Student: The target is a class I SAM-dependent methyltransferase from Deinococcus.

Target sequence: MLLDALNLSPALDVLDVGAGDGRILRELARRGHAGRVVGVDPTPGPGVQPAHAEALPFPDASFDVVLFARVLAHLPHPARALAEARRILRPGGVVWGAAHGPAHLRATWAALGRPLAPGDTPPESALTLTCPLTVSADDARFLLGTYGREAEVSPHLFPVQDATQLLVWPLEP

Starting minibinder: RRRRRRVLYQRFRLAYSRLRRDIFPPDEDFGPLSNADDYEANLSDDDIEAFIRLYDKLADLLI

Structure prediction before any mutation:
């Protein structure tokens, strides 16, 4: 969903900030991406380099693209992270932000008794990316089980028709 | 086998630790995550595989 919308030129050097388990890195490799692809995360999975977004271990002008996929809202100092991204970005490079959109898992959370408030209108610069999915009662139990709340699932309210959703926007060069 | 089971649990721990950031909608407050050892203690290997498949399905849709 995200990578299709970005449609990155294969030669670009890409940094994935908050890369986690390296899923974006592996997908770019599967697509035959020729440029350098690096991921950083404070708690890295395989193939991801340990680092904090607020102090990136790269020289100035090292990358053509820096991605903050679902990460900025979780950073203690997002302005410092963006300053680091600008430092390591080459002239003419782009920083991309992505966050969960207001329709993301909305039906599932409503069925769990936690209806999400209506979201604000997205910024005009944001792309809205939506993919439908069906969520089962077992899926919901696994999700709430991570908080010890699986007993809160009312199985007769499932399956629900839901969606994953991203808002994707360029940050100033 | 034990090596395959170790790889399975490593994948489980990674998915478990990242579910809130990678998957959960914004503005939800369920409190802190349960300890991964406590959560997995009552799961079969099939349940652990099902959890990993759920995480992978959701995470793959978002990239």
């Amino acid at each position: 969903m995200l990578l299709d919308a970005l449609n990155l030129s294969p030669a670009l050097d890409v940094l994935d900030v908050g890369a986690g388990d390296g899923r974006i890195l592996r997908e770019l490799a599967r697509r035959g991406h020729a440029g350098r692809v690096v991921g950083v995360d404070p708690t890295p999975g395989p193939g991801v380099q340990p680092a904090h977004a607020e102090a990136l271990p790269f020289p100035d002008a090292s990358f053509d693209v820096v991605l903050f996929a679902r990460v900025l809202a979780h950073l203690p100092h997002p302005a410092r992270a963006l300053a680091e991204a600008r430092r390591i970005l080459r002239p003419g490079g782009v920083v991309w932000g992505a966050a969960h959109g207001p329709a993301h898992l909305r039906a599932t959370w409503a069925a769990l008794g936690r209806p999400l408030a209506p979201g604000d209108t997205p910024p005009e610069s944001a792309l809205t990316l939506t993919c439908p999915l069906t969520v089962s009662a077992d899926d919901a139990r696994f999700l709430l089980g991570t908080y010890g709340r699986e007993a809160e699932v009312s199985p007769h309210l499932f399956p629900v028709q839901d969606a994953t959703q991203l808002l994707v926007w360029p940050l100033e060069p | 086998r034990r090596r395959r089971r170790r790889v399975l649990y490593q994948r489980f721990r990674l998915a478990y630790s990242r579910l809130r950031r990678d998957i959960f909608p914004p503005d939800e407050d369920f409190g802190p995550l349960s300890n991964a050892d406590d959560y997995e203690a009552n799961l079969s290997d099939d349940d652990i595989e099902a959890f990993i498949r759920l995480y992978d399905k959701l995470a793959d849709l978002l990239i």

Tutor: Every structure and binding effect here is a computer prediction, not a measurement.

Student: What comes of valine in place of the binder's Leu14 and leucine in place of Phe51? Leu14 rests against target Asp21, and Phe51 against target Phe142 and Thr146.

Tutor: The mutant ranks lower than the start, which remains the incumbent. Val14 has no lasting contact, and Leu51 keeps only Phe142. Smaller side chains may cover less surface, though neither substitution is tested alone.

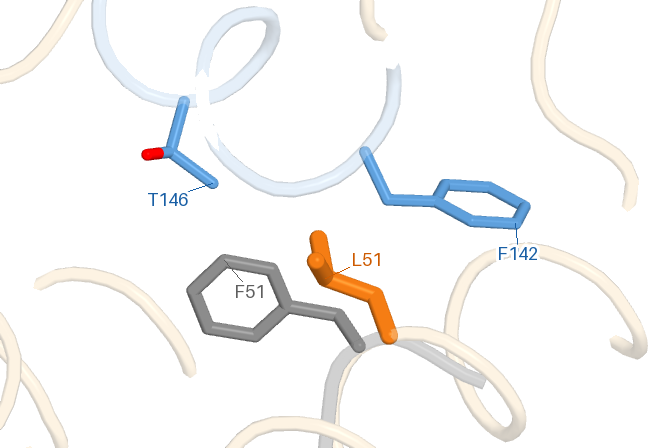
Leucine in place of Phe51 beside target Phe142 and Thr146, with the old side chain gray, the new one orange and target residues blue. The close-ups each come from a single predicted structure, whose polar contacts are dashed; the description keeps to bonds found in a majority of the models.

Student: How about lysine in place of Pro25 and valine in place of Leu58? Pro25 lies against target Leu105, Trp109 and Leu116, while Leu58 grazes target Leu133, Leu143 and Thr164.

Tutor: That is predicted to be harmful. Both new residues only brush the target. A flexible, charged lysine probably suits that nonpolar patch less than proline's compact ring.

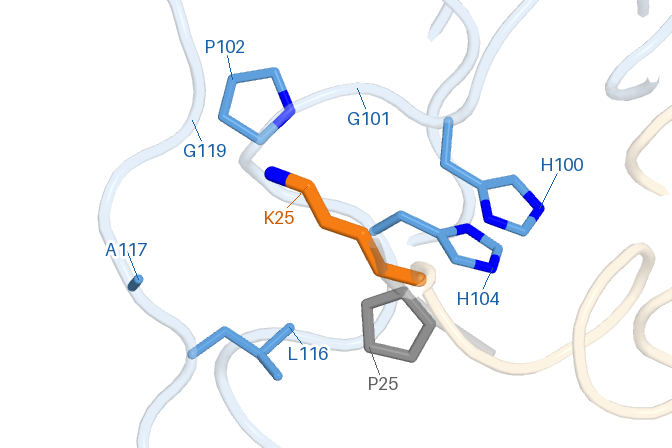
Lysine in place of Pro25, with target His100, His104 and Leu116.

Student: And arginine in place of Leu58, with lysine in place of Leu61, which sits against target Leu133 and Thr164?

Tutor: This ranks far lower, and the model cannot place the binder reliably. Putting positive charges against a largely nonpolar surface may be costly.

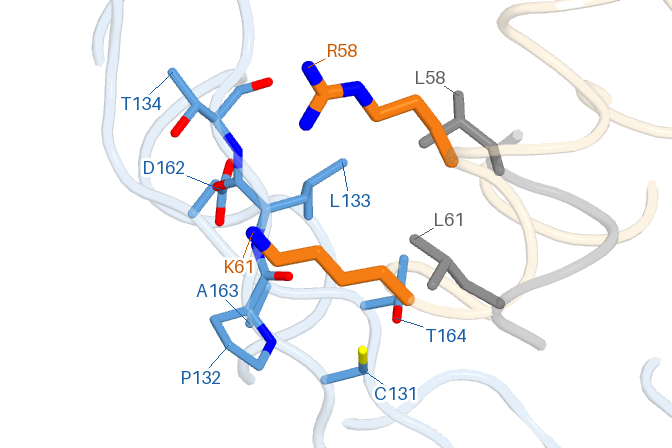
Arginine in place of Leu58 and lysine in place of Leu61, overlaid on the earlier pose near target Leu133 and Thr164.

Student: Take tyrosine in place of Arg21 and leucine in place of Phe30. Arg21 forms a salt bridge with target Asp41 and touches target His74; Phe30 meets target Trp109, Arg114, Leu144, Tyr147 and Arg149.

Tutor: The pair is predicted to be harmless but no gain, so the incumbent stays. Tyr21 keeps His74, and Leu30 keeps Arg114 and Tyr147. The contacts don't explain why losing the rest costs so little.

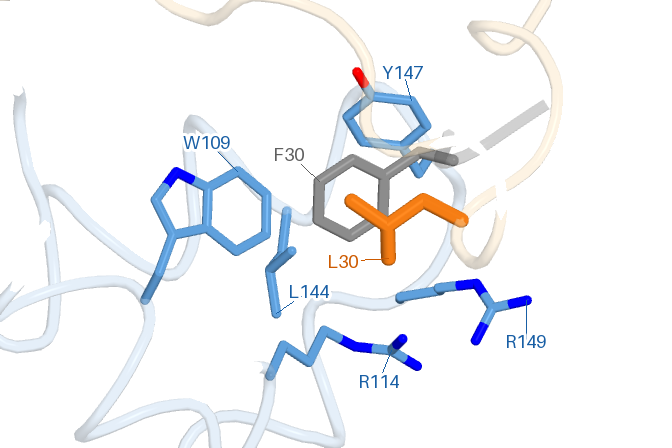
Leucine in place of Phe30, with target Trp109, Arg114 and Tyr147.

Student: What about glutamate in place of Pro32, which skims target Tyr147, and valine in place of Phe51, the neighbor of target Phe142 and Thr146?

Tutor: It ranks about level and is not kept. Glu32 stays peripheral, and Val51 holds only Phe142. Since Leu51 did likewise, losing Thr146 is an unconvincing explanation for the first mutant.

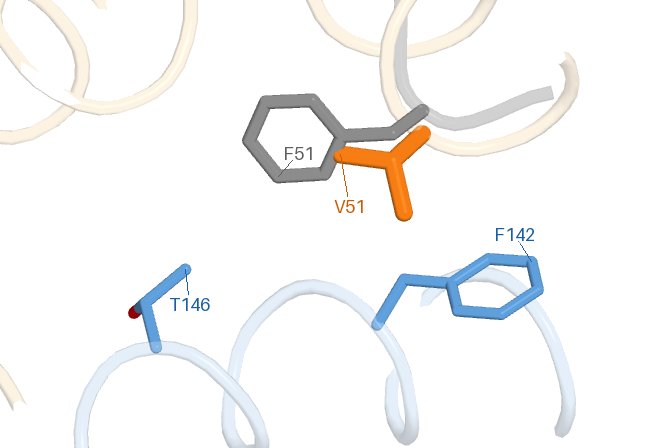
Valine in place of Phe51, with target Phe142 and Thr146.

Student: Suppose we put lysine in place of Leu14, by target Asp21, and methionine in place of Phe51?

Tutor: The mutant is far less likely to bind, by the model. Lysine near aspartate sounds attractive, but no dependable pose emerges, so the cause is unclear.

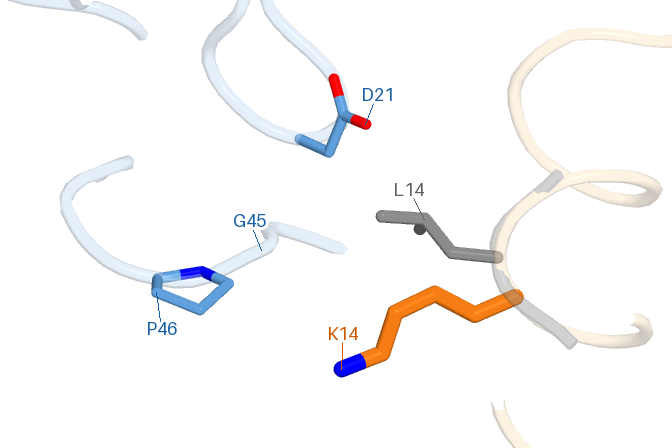
Lysine in place of Leu14, with target Asp21, Gly45 and Pro46.

Student: How do histidine in place of Leu33 and alanine in place of Leu61 fare? Leu33 touches target Thr146, and Leu61 target Leu133 and Thr164.

Tutor: They outperform in silico and give a new incumbent. His33 lies against target Tyr147. Ala61 meets target Cys131 and Thr164, hydrogen-bonding to the latter through its backbone, and binder Lys57 gains a bond to target Thr134's backbone. The smaller residue may let the helix settle closer, but the credit belongs to the pair.

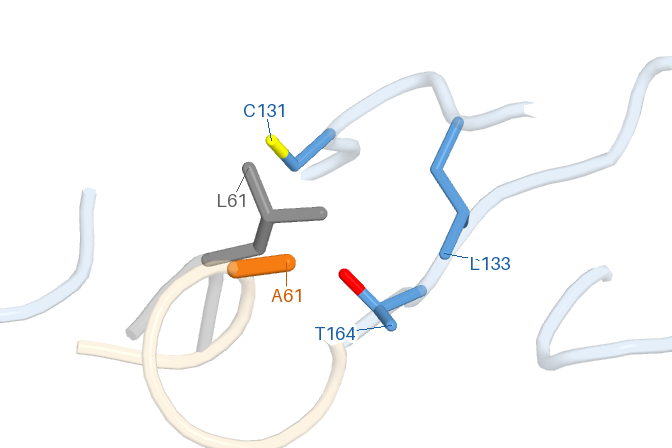
Alanine in place of Leu61, with target Cys131, Leu133 and Thr164.

Student: Now consider alanine in place of Asp22 and arginine in place of Lys57. Asp22's backbone bonds to target His100; Lys57 binds target Thr134 and Asp139.

Tutor: This is predicted to destabilize the complex. Arg57 preserves both interactions, and Ala22's backbone switches to target His104. Binder Pro25 and Ala61 lose backbone hydrogen bonds, which may account for the decline.

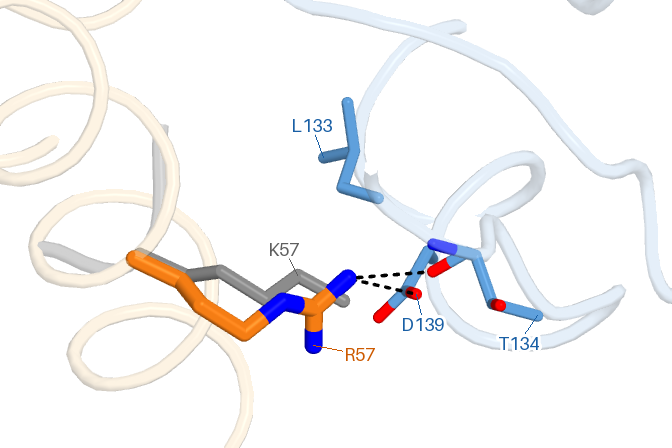
Arginine in place of Lys57, with target Leu133, Thr134 and Asp139.

Student: What of asparagine in place of Asp22, with arginine in place of Tyr55, which touches and hydrogen-bonds to target Asp21?

Tutor: The mutant underperforms badly in silico. Asn22 bonds to target Arg70 and His104. Arg55 pairs with Asp21 but approaches target Arg23, a like charge, while binder Phe24 leaves target Trp109 and Leu143. Repulsion and lost packing plausibly outweigh the salt bridge.

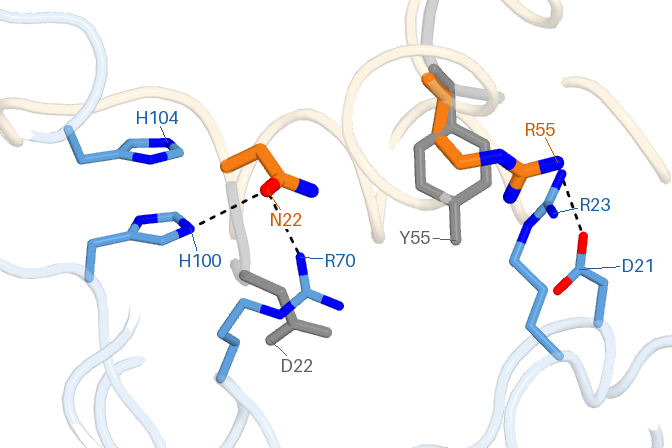
Asparagine in place of Asp22 and arginine in place of Tyr55, with the old binder overlaid on the new pose near target Asp21, Arg23 and Arg70.

Student: And glutamine in place of Leu14, with glycine in place of Asp27? Leu14 touches target Asp21; Asp27 pairs with target Arg114 and bonds through its backbone to target Tyr147.

Tutor: The ranking hardly moves, and the incumbent stands. Gln14 bonds to the backbone of target Thr43 and Pro44, while Gly27 makes no stable contact. Gains and losses may cancel.

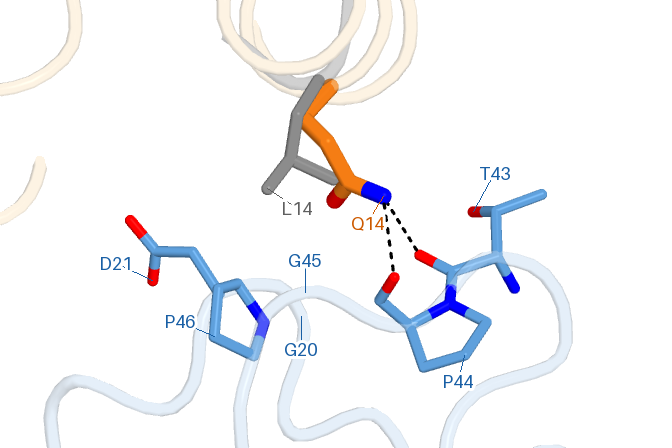
Glutamine in place of Leu14, with target Asp21, Thr43 and Pro44.

Student: Consider lysine in place of Pro26, which grazes target Tyr147, and glutamine in place of Leu54, which nestles against target Asp139 and Leu143.

Tutor: That is predicted to be very harmful. Lys26 finds no steady partner. Gln54 bonds to Asp139 and touches target Phe142, but both it and binder Leu19 lose Leu143. A hydrogen bond may be poor compensation for that hydrophobic packing.

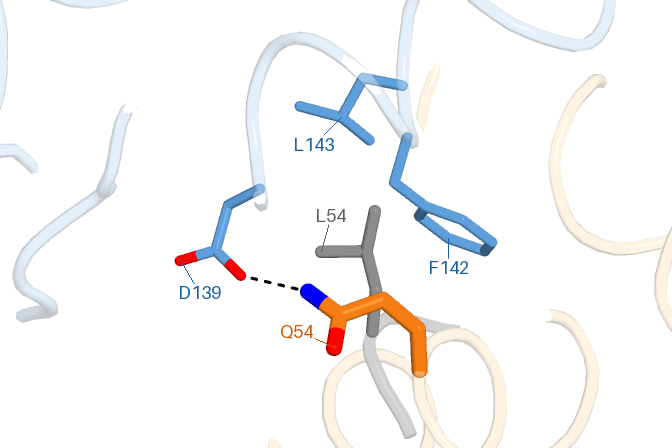
Glutamine in place of Leu54, with target Asp139, Phe142 and Leu143.

Student: What happens with alanine in place of Ile23 and glutamine in place of Leu62? Ile23's backbone bonds to target His104, and Leu62 touches target Arg70, His104, Thr164 and Leu166.

Tutor: The mutant ranks higher and becomes the incumbent. Ala23's backbone bonds to target Trp109. Gln62 keeps Arg70 and Thr164, adding hydrogen bonds to target His100 and, backbone to backbone, target Leu2. An amide probably suits this partly polar site, though Ala23 may contribute too.

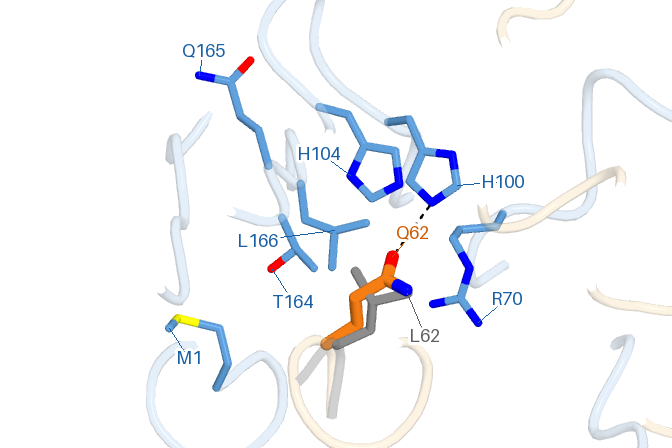
Glutamine in place of Leu62, with target Arg70, His100 and Thr164.

Student: Take tyrosine in place of Gly31 and asparagine in place of Tyr39. Gly31 brushes target Tyr147 and Arg149; Tyr39 covers target Gly145 and bonds to target Phe142's backbone.

Tutor: It ranks far lower, with no trustworthy pose. The loop may need glycine's flexibility, or asparagine may be too short to do tyrosine's job.

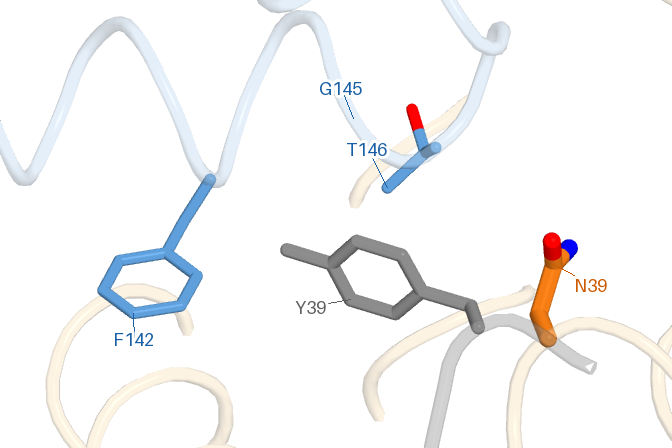
Asparagine in place of Tyr39, with target Phe142, Gly145 and Thr146.

Student: How about histidine in place of Leu19 and isoleucine in place of Leu54? Both leucines touch target Leu143, and Leu54 also meets target Asp139.

Tutor: They are predicted to destabilize the complex greatly. His19 retains Leu143 and adds target Thr146, but Ile54 trades Leu143 for target Phe142, as glutamine did. Leucine's shape may matter here, although His19 could share the blame.

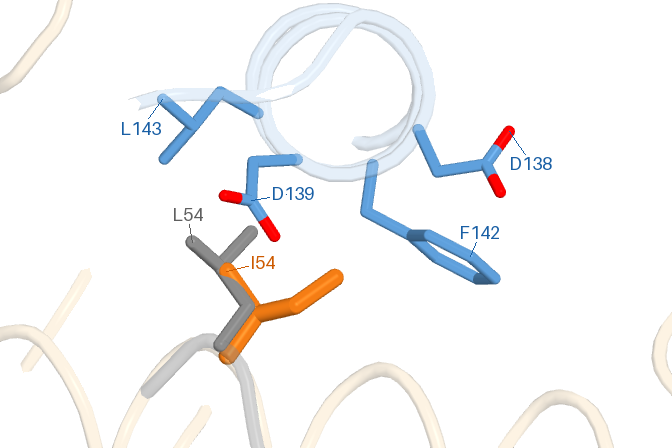
Isoleucine in place of Leu54, with target Asp139, Phe142 and Leu143.

Student: And glutamate in place of Arg18, with phenylalanine in place of His33? Arg18 pairs with target Asp41 but sits near target Arg70; His33 lies against target Thr146 and Tyr147.

Tutor: By the model, this is much less likely to bind. Glu18 pairs with Arg70 instead, and Phe33 shifts to target Gly148. Binder Leu19 also leaves target Leu143, so disturbed packing may outweigh the relieved repulsion.

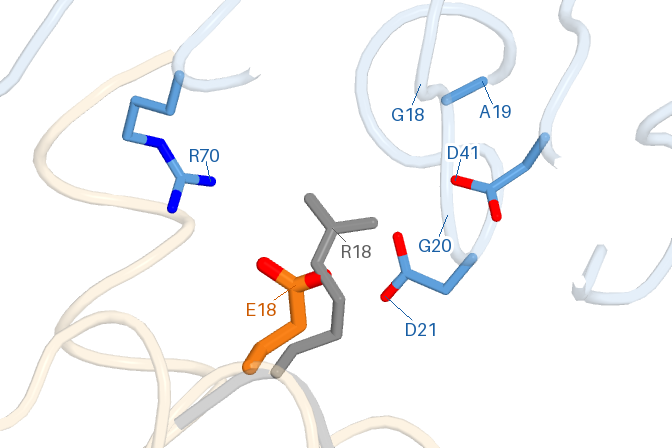
Glutamate in place of Arg18, with target Asp41 and Arg70.

Student: What about lysine in place of His33, with glutamate in place of Asp56, the salt-bridge partner of target Arg23?

Tutor: The mutant underperforms in silico. Glu56 keeps the bridge, but Lys33 only skims target Thr146 and Tyr147. Histidine's compact ring may fit there better.

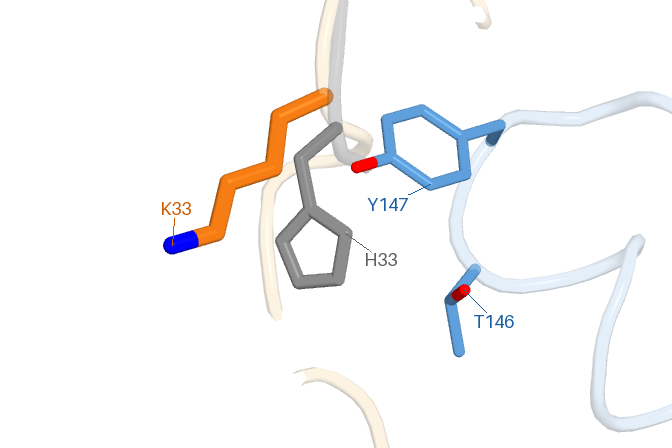
Lysine in place of His33, with target Thr146 and Tyr147.

Student: Suppose we use phenylalanine in place of Ala23 and tyrosine in place of Ile63? Ala23 bonds to target Trp109. Ile63 touches target Arg23, Ile24 and Glu27, and bonds backbone to backbone with target Met1, Leu2 and Leu3.

Tutor: The pair ranks far lower. Phe23 meets target Leu105, Thr108, Trp109 and Leu143, and Tyr63 reaches target Arg70, but the backbone bonds of both positions vanish. Bulky rings may add contact while displacing the main chain.

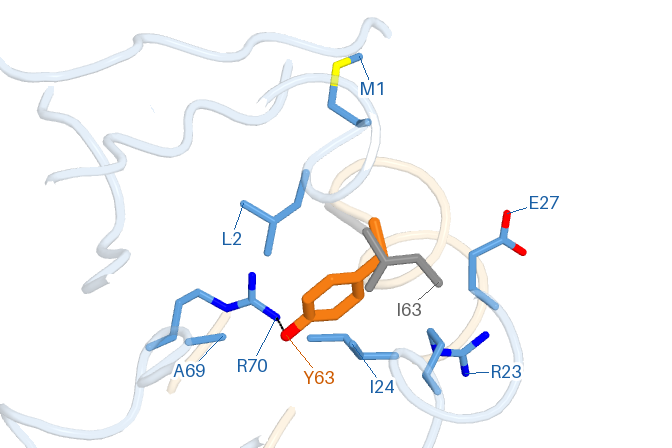
Tyrosine in place of Ile63, with target Leu2, Arg23, Ile24 and Arg70.

Student: And glutamate in place of Asp60, which pairs with target Arg23, plus leucine in place of Gln62, which bonds to target Leu2 and His100?

Tutor: This is predicted to be harmful. Glu60 keeps the salt bridge, while Leu62 touches target Arg70, Thr164 and Leu166 but makes neither hydrogen bond. That again suggests glutamine's value, without isolating it.

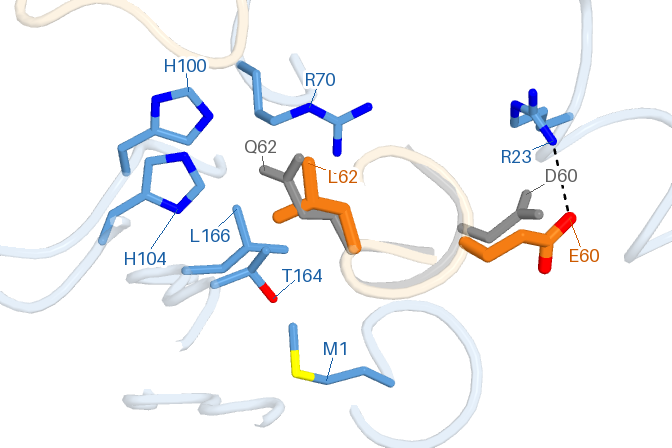
Leucine in place of Gln62 and glutamate in place of Asp60, with target Arg23, Arg70 and His100.

Student: What of alanine in place of Asp22 and glutamine in place of Glu28? Here Asp22 pairs with target Arg70 and bonds to target His104, while Glu28 pairs with target Arg114.

Tutor: They are predicted to stabilize the complex and are kept. Ala22 retains the backbone bond to His104, and Gln28 bonds to Arg114's backbone. Binder Arg18 moves from Arg70 toward target Gly20 and Thr43, perhaps easing repulsion. Ala22 appeared earlier in a lower-ranked mutant, so its partner substitution or surroundings seem to matter.

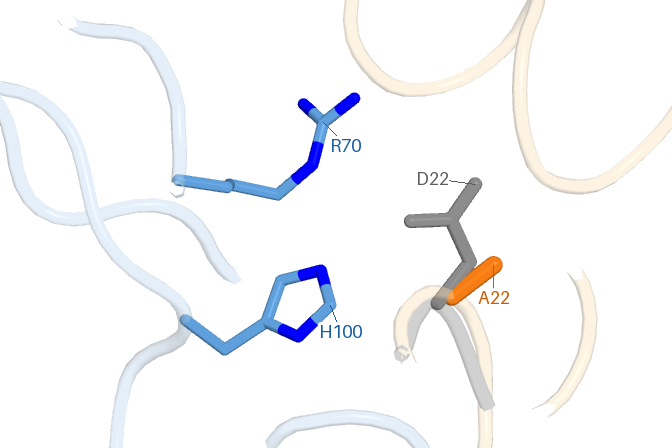
Alanine in place of Asp22, with target Arg70 and His100.

Student: Which design is best overall?

Tutor: This last one, which ranks far higher than the start and has a confidently predicted interface. It carries Ala22, Ala23, Gln28, His33, Ala61 and Gln62.

Final sequence: RRRRRRVLYQRFRLAYSRLRRAAFPPDQDFGPHSNADDYEANLSDDDIEAFIRLYDKLADAQI

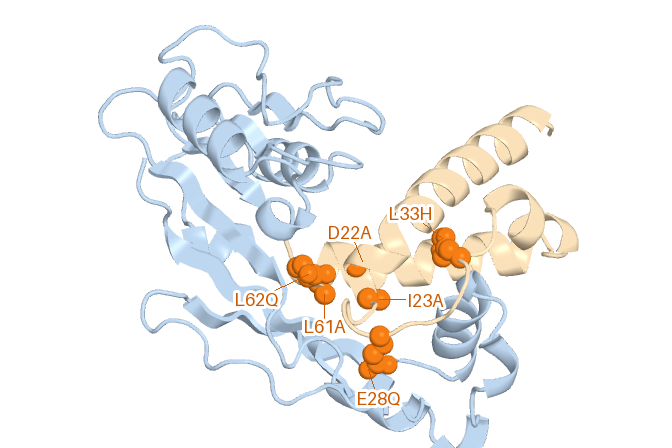
The final complex, with the target pale blue, the binder pale orange and side chains that differ from the start as orange spheres.

Student: So what does this target want from a binder?

Tutor: The predictions favor nonpolar packing at the center: binder Leu19, Phe24 and Leu54 against target Leu143, Pro25 against target Trp109 and Leu116, and Leu58 against target Leu105 and Leu133. They favor rings at binder positions 33 and 39, specifically histidine and tyrosine, around target Gly145 to Tyr147.

Elsewhere they favor alanine at binder positions 23 and 61, glutamine at 62 for target His100, and Ile63 with its backbone bonded to the target's N-terminus. Binder Asp56 and Asp60 complement target Arg23, and Lys57 complements target Asp139.

They disfavor charges on the nonpolar patches, arginine beside target Arg23, bulky rings at binder positions 23 and 63, and trading contact with target Leu143 for polar bonds. Because the substitutions came in pairs, each single-position preference remains an inference.